The target was a Bacteroidota protein annotated as containing a type I restriction enzyme R protein N-terminal domain, and the sequence used may be just one domain of it.

Target sequence: MIPLNLPSFDIKLQGTREHPRIFDILRRRYISLTPEEWVRQSFIHYLIHHLGYPSTLLANEISLKVGQKTLRADSVLFNQSLQPRMIIEYKAPTIEITQKVFDQISAYNLLLHADYLIVSNGMKHYCCKMDYIGKKYLFLDHIPRYEEL

The binder was a 124-residue nanobody (VHH). Residues are numbered sequentially along each chain, not by an antibody scheme.

Starting binder sequence: QVQLVESGGSLVQPGGSLRLSCAASGRTLDIYVIGWFRQAPGKEREFVAAILWSADIANYADSAKGRFTLSRDNTKNTVYLQMNSLKPDDTAVYYCAALPLPSNVRPSENYQYWGQGTQVTVSS

Co-folded model of the target and the binder:
């Protein structure tokens, strides 16, 4: 597994060398281990164990129905009122994160109305806060702790 | 375009358990959240609990925490409310309701579709 710019965690692996699987603590099952899945699991552990995010409000690989469309999100943090608060998109570590990625996730977020957007490839992590009144998003200099939200 | 039917309401003794069902039909793709509300005679309708249609993420009123549990059966388009340690104060008509878009789940006025209700009576 490629070293990421994220804290280590207790990795639970299963399967074969050709078809490895990693334990997903949110879905409580083993999932095919891909470069993107490695980033997702590493990032979710970081949020929960280092930044204080409640695991009971996080979901991985969730489909949300909004009007006529079904939207699939890589990870979502919900608030206590079950509204989306943060949307997280993952890329494999070799994929460069560009402004175009944020334009795409921001357009996606018009339906979910979340306050925070995160994109991570495990090496670089970007977070922005939505300003719905100003119709823009503001990049933060860190991934916020849960109590800062 | 969403129809909701509650079932499972009954007379039970204090300390007993009961499972309510909320079966959804019609345009179930228009459901974001299923919520449970209750209304006792002479009282306002009050929030009990809510769960996402697409994930096991739920919110409970303080009166329900630790005693009531929501679950989903995706194959039957049904949400269940498991009620344990029932008290006389839980006596009410229980309604399920559907919230079609992301919004605060606690105000009943945010829910667009409602079932007809099922009576739960807790008495010795």
């Amino acid at each position: 597994m490629i070293p990421l710019n994220l804290p280590s965690f207790d990795i639970k692996l299963q399967g074969t060398r050709e078809h490895p699987r990693i334990f997903d603590i949110l879905r409580r099952r083993y999932i095919s281990l891909t470069p993107e899945e490695w980033v997702r699991q590493s990032f979710i552990h970081y949020l929960i164990h280092h930044l204080g995010y409640p695991s009971t409000l996080l979901a991985n690989e969730i489909s949300l129905k909004v009007g006529q469309k079904t939207l699939r999100a890589d990870s979502v943090l919900f608030n206590q009122s079950l509204q989306p608060r943060m949307i997280i998109e993952y890329k494999a570590p070799t994929i460069e994160i560009t402004q175009k990625v944020f334009d795409q996730i921001s357009a996606y977020n018009l339906l979910l109305h979340a306050d925070y957007l995160i994109v991570s490839n495990g090496m670089k992590h970007y977070c922005c806060k939505m300003d719905y009144i100003g119709k823009k998003y503001l990049f933060l200099d860190h991934i916020p702790r849960y109590e800062e939200l | 375009q969403v129809q909701l039917v509650e079932s499972g309401g009954s007379l039970v003794q204090p300390g007993g358990s009961l499972r309510l069902s909320c079966a959804a039909s019609g345009r179930t793709l228009d459901i974001y959240v299923i919520g449970w509300f209750r209304q006792a005679p002479g009282k306002e309708r009050e929030f009990v609990a809510a769960i996402l249609w697409s994930a096991d993420i739920a919110n409970y009123a303080d009166s329900a925490k630790g005693r009531f549990t929501l679950s989903r059966d995706n194959t039957k388009n049904t949400v269940y409310l498991q009620m344990n340690s029932l008290k006389p104060d839980d006596t009410a008509v229980y309604y399920c309701a559907a919230l079609p878009l992301p919004s605060n789940v606690r105000p009943s006025e945010n829910y667009q579709y409602w079932g007809q209700g099922t009576q739960v009576t807790v008495s010795s």

The site on the target combined strand residues, including Ala59, Ile62 through Lys65 and Phe78, with loop residues at Thr56, Leu57 and Gln80 through Pro84. Every structure and binding outcome described here was computed rather than measured.

In the starting model, the binder's CDR1 made a salt bridge from Asp30 to target Lys65 and a hydrogen bond from Tyr32 to the backbone of target Leu82. CDR2 laid Leu52, Ala55 and Ile57 on hydrophobic parts of the site, while Ser54 and Asn59 hydrogen-bonded to the target backbone. CDR3 made contact through Leu101, Pro102 and Val105. A script chose the mutations, applying each to the best design so far.

## Variant 1: S103K

Checked in silico, S103K looked like an upgrade in predicted binding. Ser103 in CDR3 had only grazed the target's Ser81 and Gln83, and the longer, positively charged lysine did the same, so the contacts did not explain the gain. The mutation was carried forward.

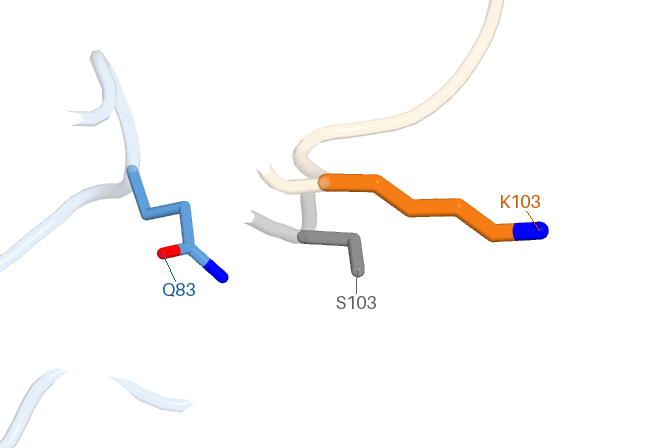
S103K near target Gln83, with the old side chain in gray, the new one in orange and the target in blue. In every panel, a dashed line is a polar contact in that particular model; a bond that most other predictions lack is treated as absent in the text.

## Variant 2: S54A

Edited by S54A, the binder was predicted to hold the target about as strongly as before. Ser54 in CDR2 had rested against target Ile62 and hydrogen-bonded to the backbone of target Ser63. Alanine, lacking the hydroxyl, kept only the Ile62 contact, which suggested that the bond contributed little. Serine stayed.

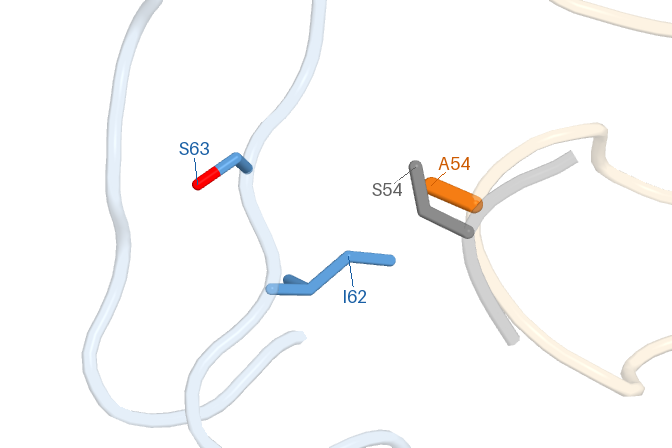
S54A beside target Ile62 and Ser63.

## Variant 3: Y32K

With Y32K, predicted binding went down sharply. Tyr32 in CDR1 had leaned on the target's Leu64 and Leu82 and hydrogen-bonded to the Leu82 backbone. The lysine variant could not be placed reliably on the target. A flexible, charged side chain was probably a poor substitute for an aromatic ring against those leucines, and the mutation was dropped.

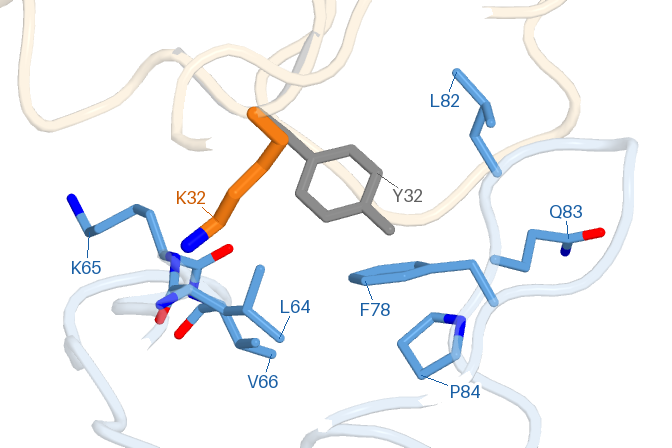
Y32K laid onto the earlier design's pose, with target Leu64, Lys65, Phe78 and Leu82 among the residues drawn.

## Variant 4: A58T

The A58T variant's computed affinity was on par with that of the best design so far. Alanine and threonine at this CDR2 position both just brushed target Leu82. Next door, the binder's Ile57 traded a contact with target Leu58 for one with Leu82. Position 58 seemed peripheral enough to accept a polar, branched side chain, and alanine was retained.

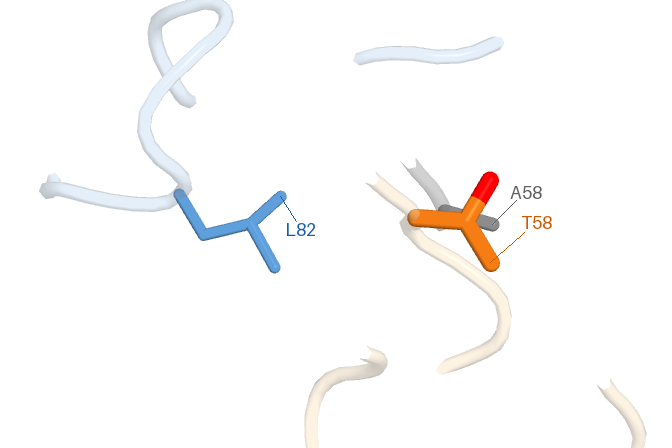
A58T near target Leu82.

## Variant 5: Y32Q

On a quick pass, Y32Q seemed to hurt predicted binding badly. Glutamine hydrogen-bonded to the backbone of target Lys65 but gave up the tyrosine's contacts with Leu64 and Leu82. The binder's Asn104 gained a hydrogen bond to target Ser81, while its Ser54 and Ile57 lost touch with target Ile62 and Leu58, respectively. As with lysine, the loss of the ring was a likely cause, and new polar bonds did not make up for it. Tyr32 stayed.

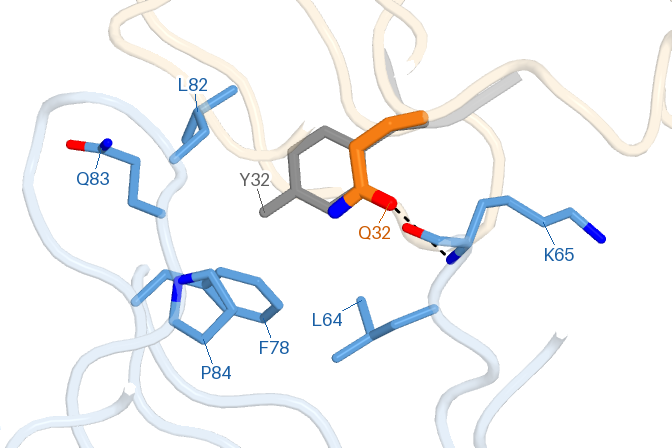
Y32Q among target residues including Leu64, Lys65 and Leu82.

## Variant 6: L52F

Modelling L52F showed a major downgrade in expected binding. Leu52 in CDR2 had sat against target Phe78, and with phenylalanine in its place no dependable complex emerged. Both side chains are hydrophobic, so the trouble may have been the size and flatness of the ring. The variant was set aside.

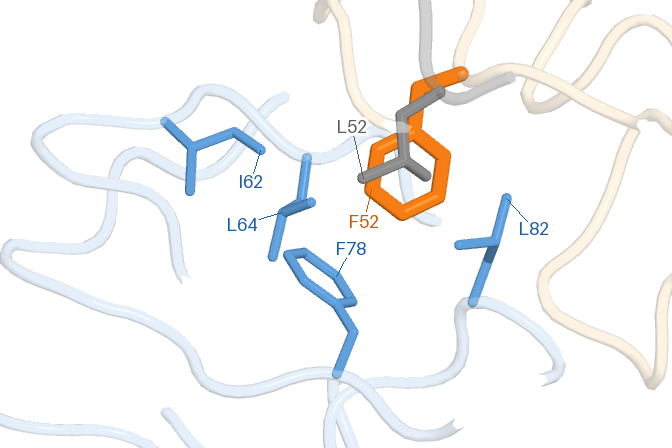
L52F with target Ile62, Leu64, Phe78 and Leu82.

## Variant 7: L101I

Once edited by L101I, the binder was expected to bind more strongly. Leu101 in CDR3 had touched target Val66, whereas isoleucine made no consistent contact with the target, leaving the gain unexplained by contacts. Isoleucine branches closer to the backbone and may have changed the loop's preferred shape. This variant, S103K+L101I, became the best design so far.

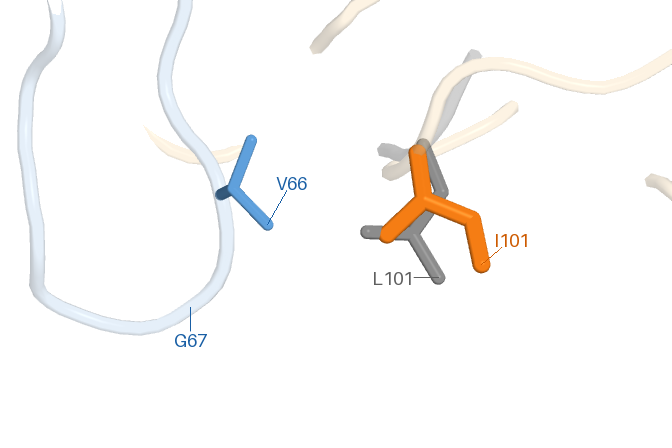
L101I near target Val66 and Gly67.

## Variant 8: P102G

Making P102G sent predicted binding up. Pro102 in CDR3 had rested on target Pro84, while glycine instead used its backbone to hydrogen-bond with target Gln83, and the binder settled into a different position. Its Ile31 now met target Ser63 and Lys65, and its Ile101 reached target Leu64. In exchange, Tyr32 lost its Leu64 contact and its bond to the Leu82 backbone, and Leu52 moved off Leu82.

Replacing rigid proline with flexible glycine plausibly let the loop adopt a better-fitting shape. The mutation was kept alongside the earlier two.

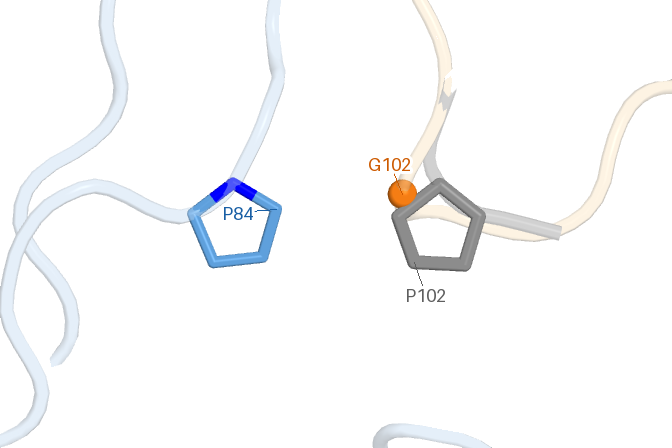
P102G beside target Pro84.

## Variant 9: S54I

In silico, the S54I variant's affinity declined steeply relative to the best design so far. Ser54 by now only skimmed target Ile62, and isoleucine made fuller contact with it. However, the binder's Ile57 lost target Leu58 and Ala59, and its Ile101 lost target Leu64. Since alanine had been tolerated earlier, the likely problem was bulk that nudged other side chains out of place. Serine was retained.

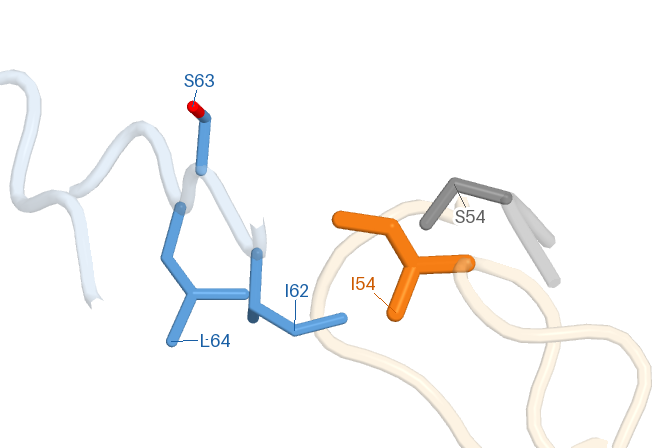
S54I next to target Ile62, Ser63 and Leu64.

## Variant 10: I31L

A quick computation suggested that I31L hurt binding severely. Ile31 in CDR1 had lain against target Ser63 and Lys65, whereas leucine lay against Leu64 and Lys65. The binder's Val33 picked up target Leu82, but its Ile101 came away from Leu64. The two isomers differ in where they branch, so shape appeared to matter more than hydrophobicity alone. Ile31 stayed.

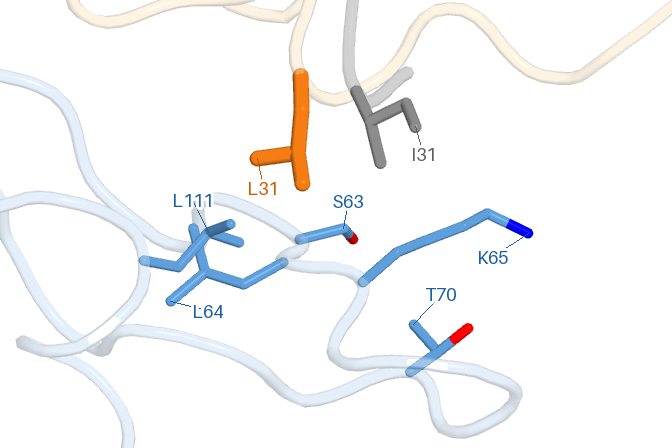
I31L with target Ser63, Leu64 and Lys65 among the residues drawn.

## Variant 11: L52G

Checked in silico, L52G looked like a severe downgrade in binding. Glycine removed the side chain that had met target Phe78, and the model found no trustworthy binding position. Together with the phenylalanine result, this suggested a space that needed filling by a side chain of about leucine's size. The mutation was discarded.

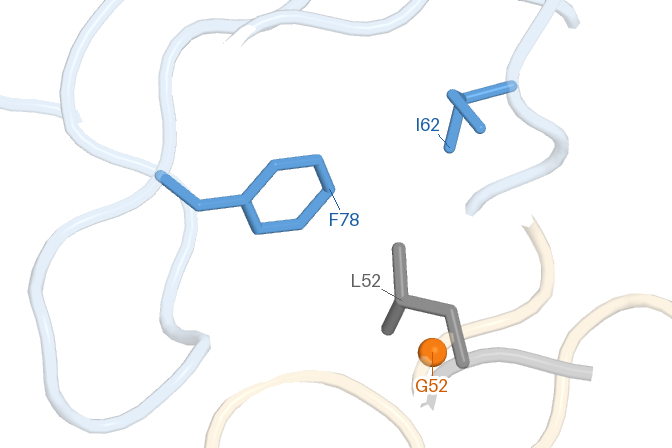
L52G laid onto the earlier design's pose, near target Ile62 and Phe78.

## Variant 12: G102D

With the G102D mutation, the binder was predicted to bind far less strongly. Glycine's backbone hydrogen bond to target Gln83 disappeared, and aspartate only grazed Lys65 and Gln83, forming no salt bridge with the lysine. The binder's Leu29 gained a backbone hydrogen bond to Lys65, but Ile31 lost Ser63 and Lys65, and Ile101 lost Leu64. With both proline and aspartate faring worse than glycine, this position seemed to need a flexible backbone or very little bulk. Gly102 stayed.

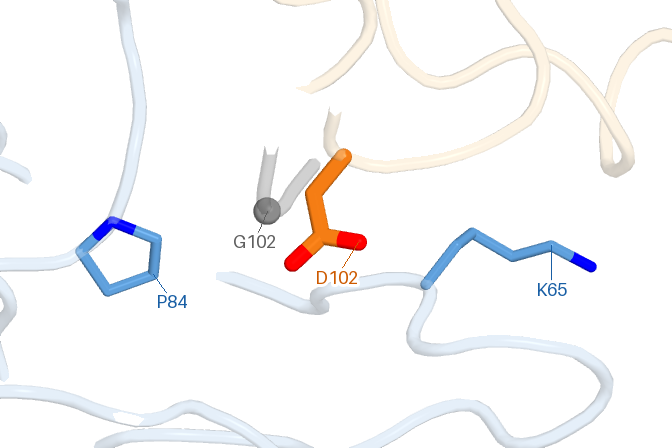
G102D near target Lys65 and Pro84.

## Variant 13: I101E

When I101E was made, expected binding fell a long way. In the best design so far, Ile101 nestled against the target's Leu64, Phe78 and Pro84. Glutamate found no lasting contact, and the binder moved, losing the Ile31 contacts and the bond from Gly102 to target Gln83, though Leu52 regained target Leu82. Burying a carboxylate on such a nonpolar patch is costly, which probably contributed. The variant was dropped.

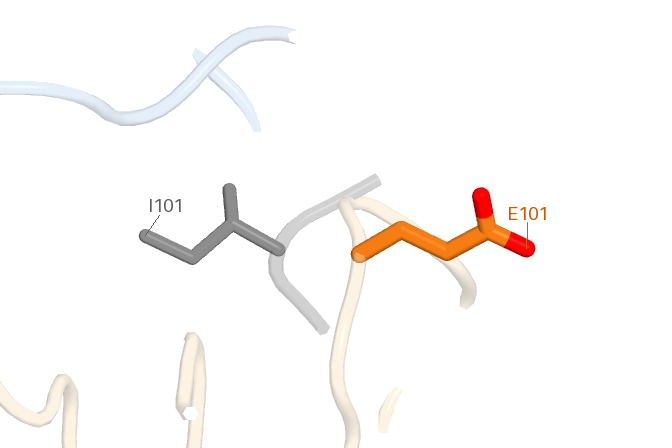
I101E with the old binder laid onto the new pose, where no target residue is close enough to be drawn.

## Variant 14: I57Y

The computed affinity of the I57Y variant declined relative to the best design so far. The binder's Ile57, in CDR2, had covered the target's Leu57, Leu58, Ala59 and Phe78. Tyrosine kept target Leu57 but otherwise turned to Thr56 and Gln80, with a hydrogen bond between its backbone and that of Thr56.

The binder's Asp56 gained a salt bridge to target Arg28, and its Leu52 and Ser54 gained contacts with target Leu82 and Ile62, respectively. In CDR3, however, Asn104 and Val105 let go of target Ser81. The new interactions apparently did not repay the loss of the hydrophobic fit and the CDR3 hold, so isoleucine stayed.

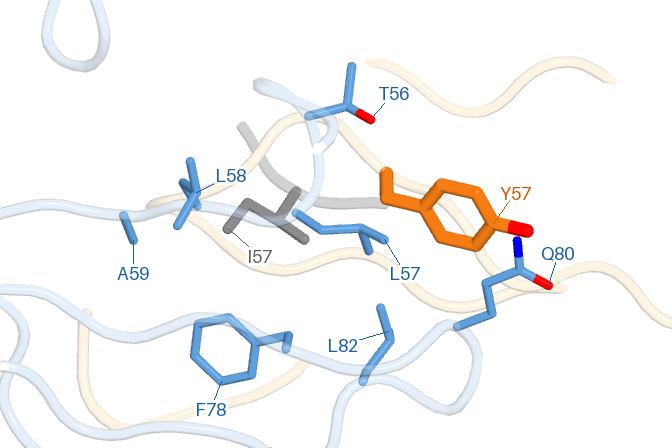
I57Y among target residues including Thr56, Leu57, Ala59, Phe78 and Gln80.

## Variant 15: A58W

On a quick pass, A58W seemed neutral for predicted binding. Even tryptophan made only the glancing contact with target Leu82 that alanine had, although the binder's Leu52 gained a contact there. As with threonine, the side chain probably lay mostly outside the interface. The best design so far was unchanged.

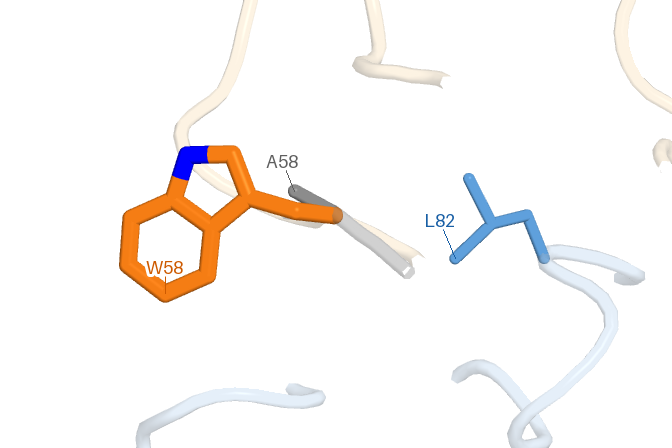
A58W near target Leu82.

## Variant 16: I101L

Run through the model, I101L looked like a large downgrade in binding. Leucine left the target's Leu64, Phe78 and Pro84 for Val66 and Gly67. Earlier interactions returned, with the binder's Asp30 pairing with target Lys65 and its Tyr32 engaging Leu64 and the Leu82 backbone. Meanwhile, Ile31 lost its contacts and Val105 lost its backbone bond to target Ser81.

Because Gly102 was still present, this reversal implied that glycine alone could not sustain the newer arrangement and that isoleucine's shape was also needed. Ile101 was retained.

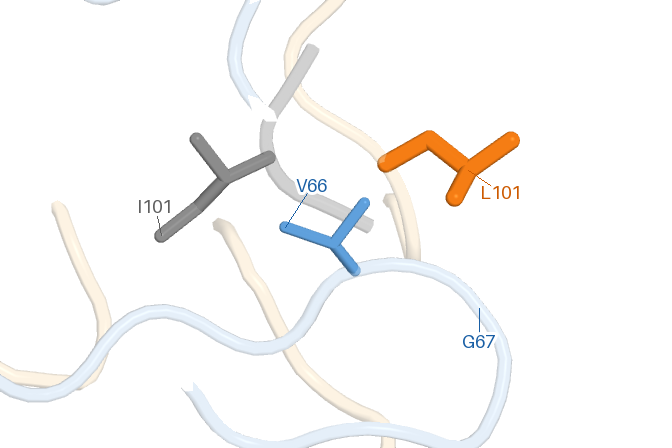
I101L with the old binder laid onto the new pose, near target Val66 and Gly67.

## Variant 17: A50L

Edited by A50L, the binder was expected to bind much more weakly. Ala50 in CDR2 had made only faint contact with target Leu82, and the leucine variant yielded no convincing complex. That faint contact did little to explain the loss, though a larger side chain may have crowded Leu82 or the binder's own loops. Alanine stayed.

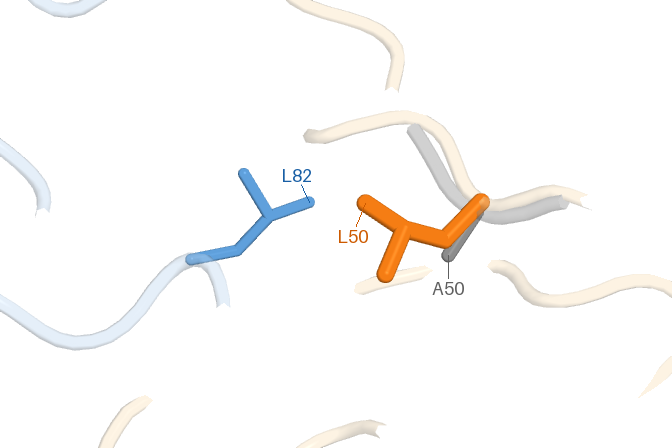
A50L laid onto the earlier design's pose, beside target Leu82.

## Variant 18: L52Y

With L52Y, predicted binding dropped heavily. Leucine's contact with target Phe78 gave way to an uncertain placement of the whole binder, as it had with phenylalanine and glycine. Since phenylalanine had fared poorly too, the ring was a likelier cause than the hydroxyl. The mutation was not kept.

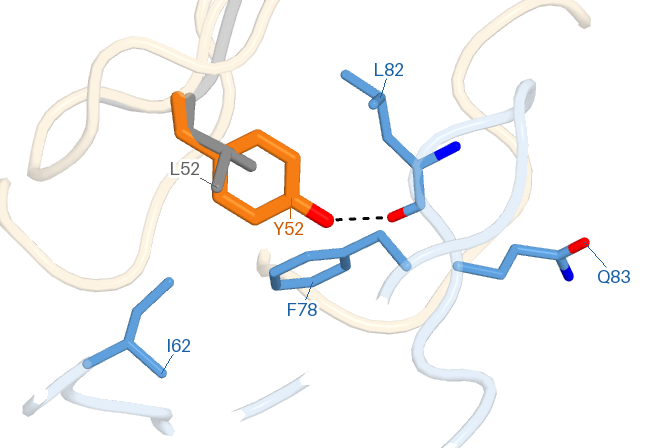
L52Y with target Ile62, Phe78, Leu82 and Gln83.

## The final design and what the target favored

The best design overall was variant 8, carrying L101I+P102G+S103K, all in CDR3. It was predicted to bind far better than the starting binder, and its interface was modelled with confidence.

Final binder sequence: QVQLVESGGSLVQPGGSLRLSCAASGRTLDIYVIGWFRQAPGKEREFVAAILWSADIANYADSAKGRFTLSRDNTKNTVYLQMNSLKPDDTAVYYCAALPIGKNVRPSENYQYWGQGTQVTVSS

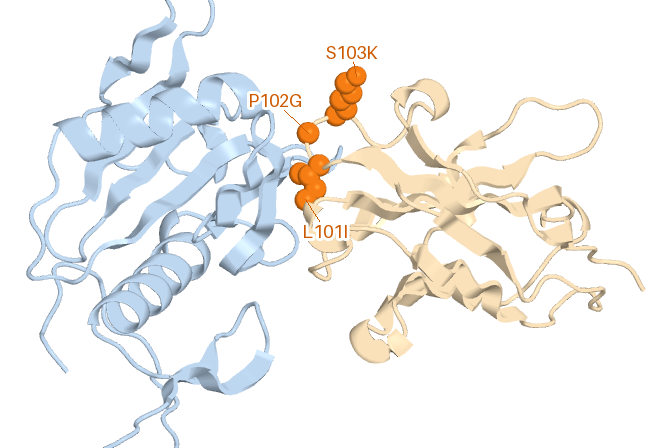
The final complex, with the target in pale blue, the binder in pale orange and the side chains changed by L101I+P102G+S103K as orange spheres.

The predictions favored aliphatic side chains of particular shapes around the target's Phe78. The binder's Leu52 met that ring, Ile57 spanned it and target Leu57 through Ala59, and Ile101 joined it to target Leu64 and Pro84. Ile31 added contacts with target Ser63 and Lys65. Glycine was preferred at binder position 102, where the backbone bonded to target Gln83, and lysine beat serine at 103 for no visible reason.

Other binder residues completed the interface but were never varied. Asp30 hydrogen-bonded to target Ser63 and formed a salt bridge with Arg72, Asn59 engaged the Gln80 backbone and Leu82, and Asn104 and Val105 held Ser81, with Val105 also touching Leu82.

On the binder, the predictions argued against aromatic rings at 52 and 57, glycine at 52, acidic residues at 101 and 102, and even leucine in place of isoleucine at 31 or 101. They favored small residues at 50 and 54, while 58 accepted both replacements tried. Tyrosine at 32 outdid lysine and glutamine, though only the earlier binding arrangement was tested. Overall, they favored preserving the close hydrophobic fit over trading it for new hydrogen bonds or salt bridges.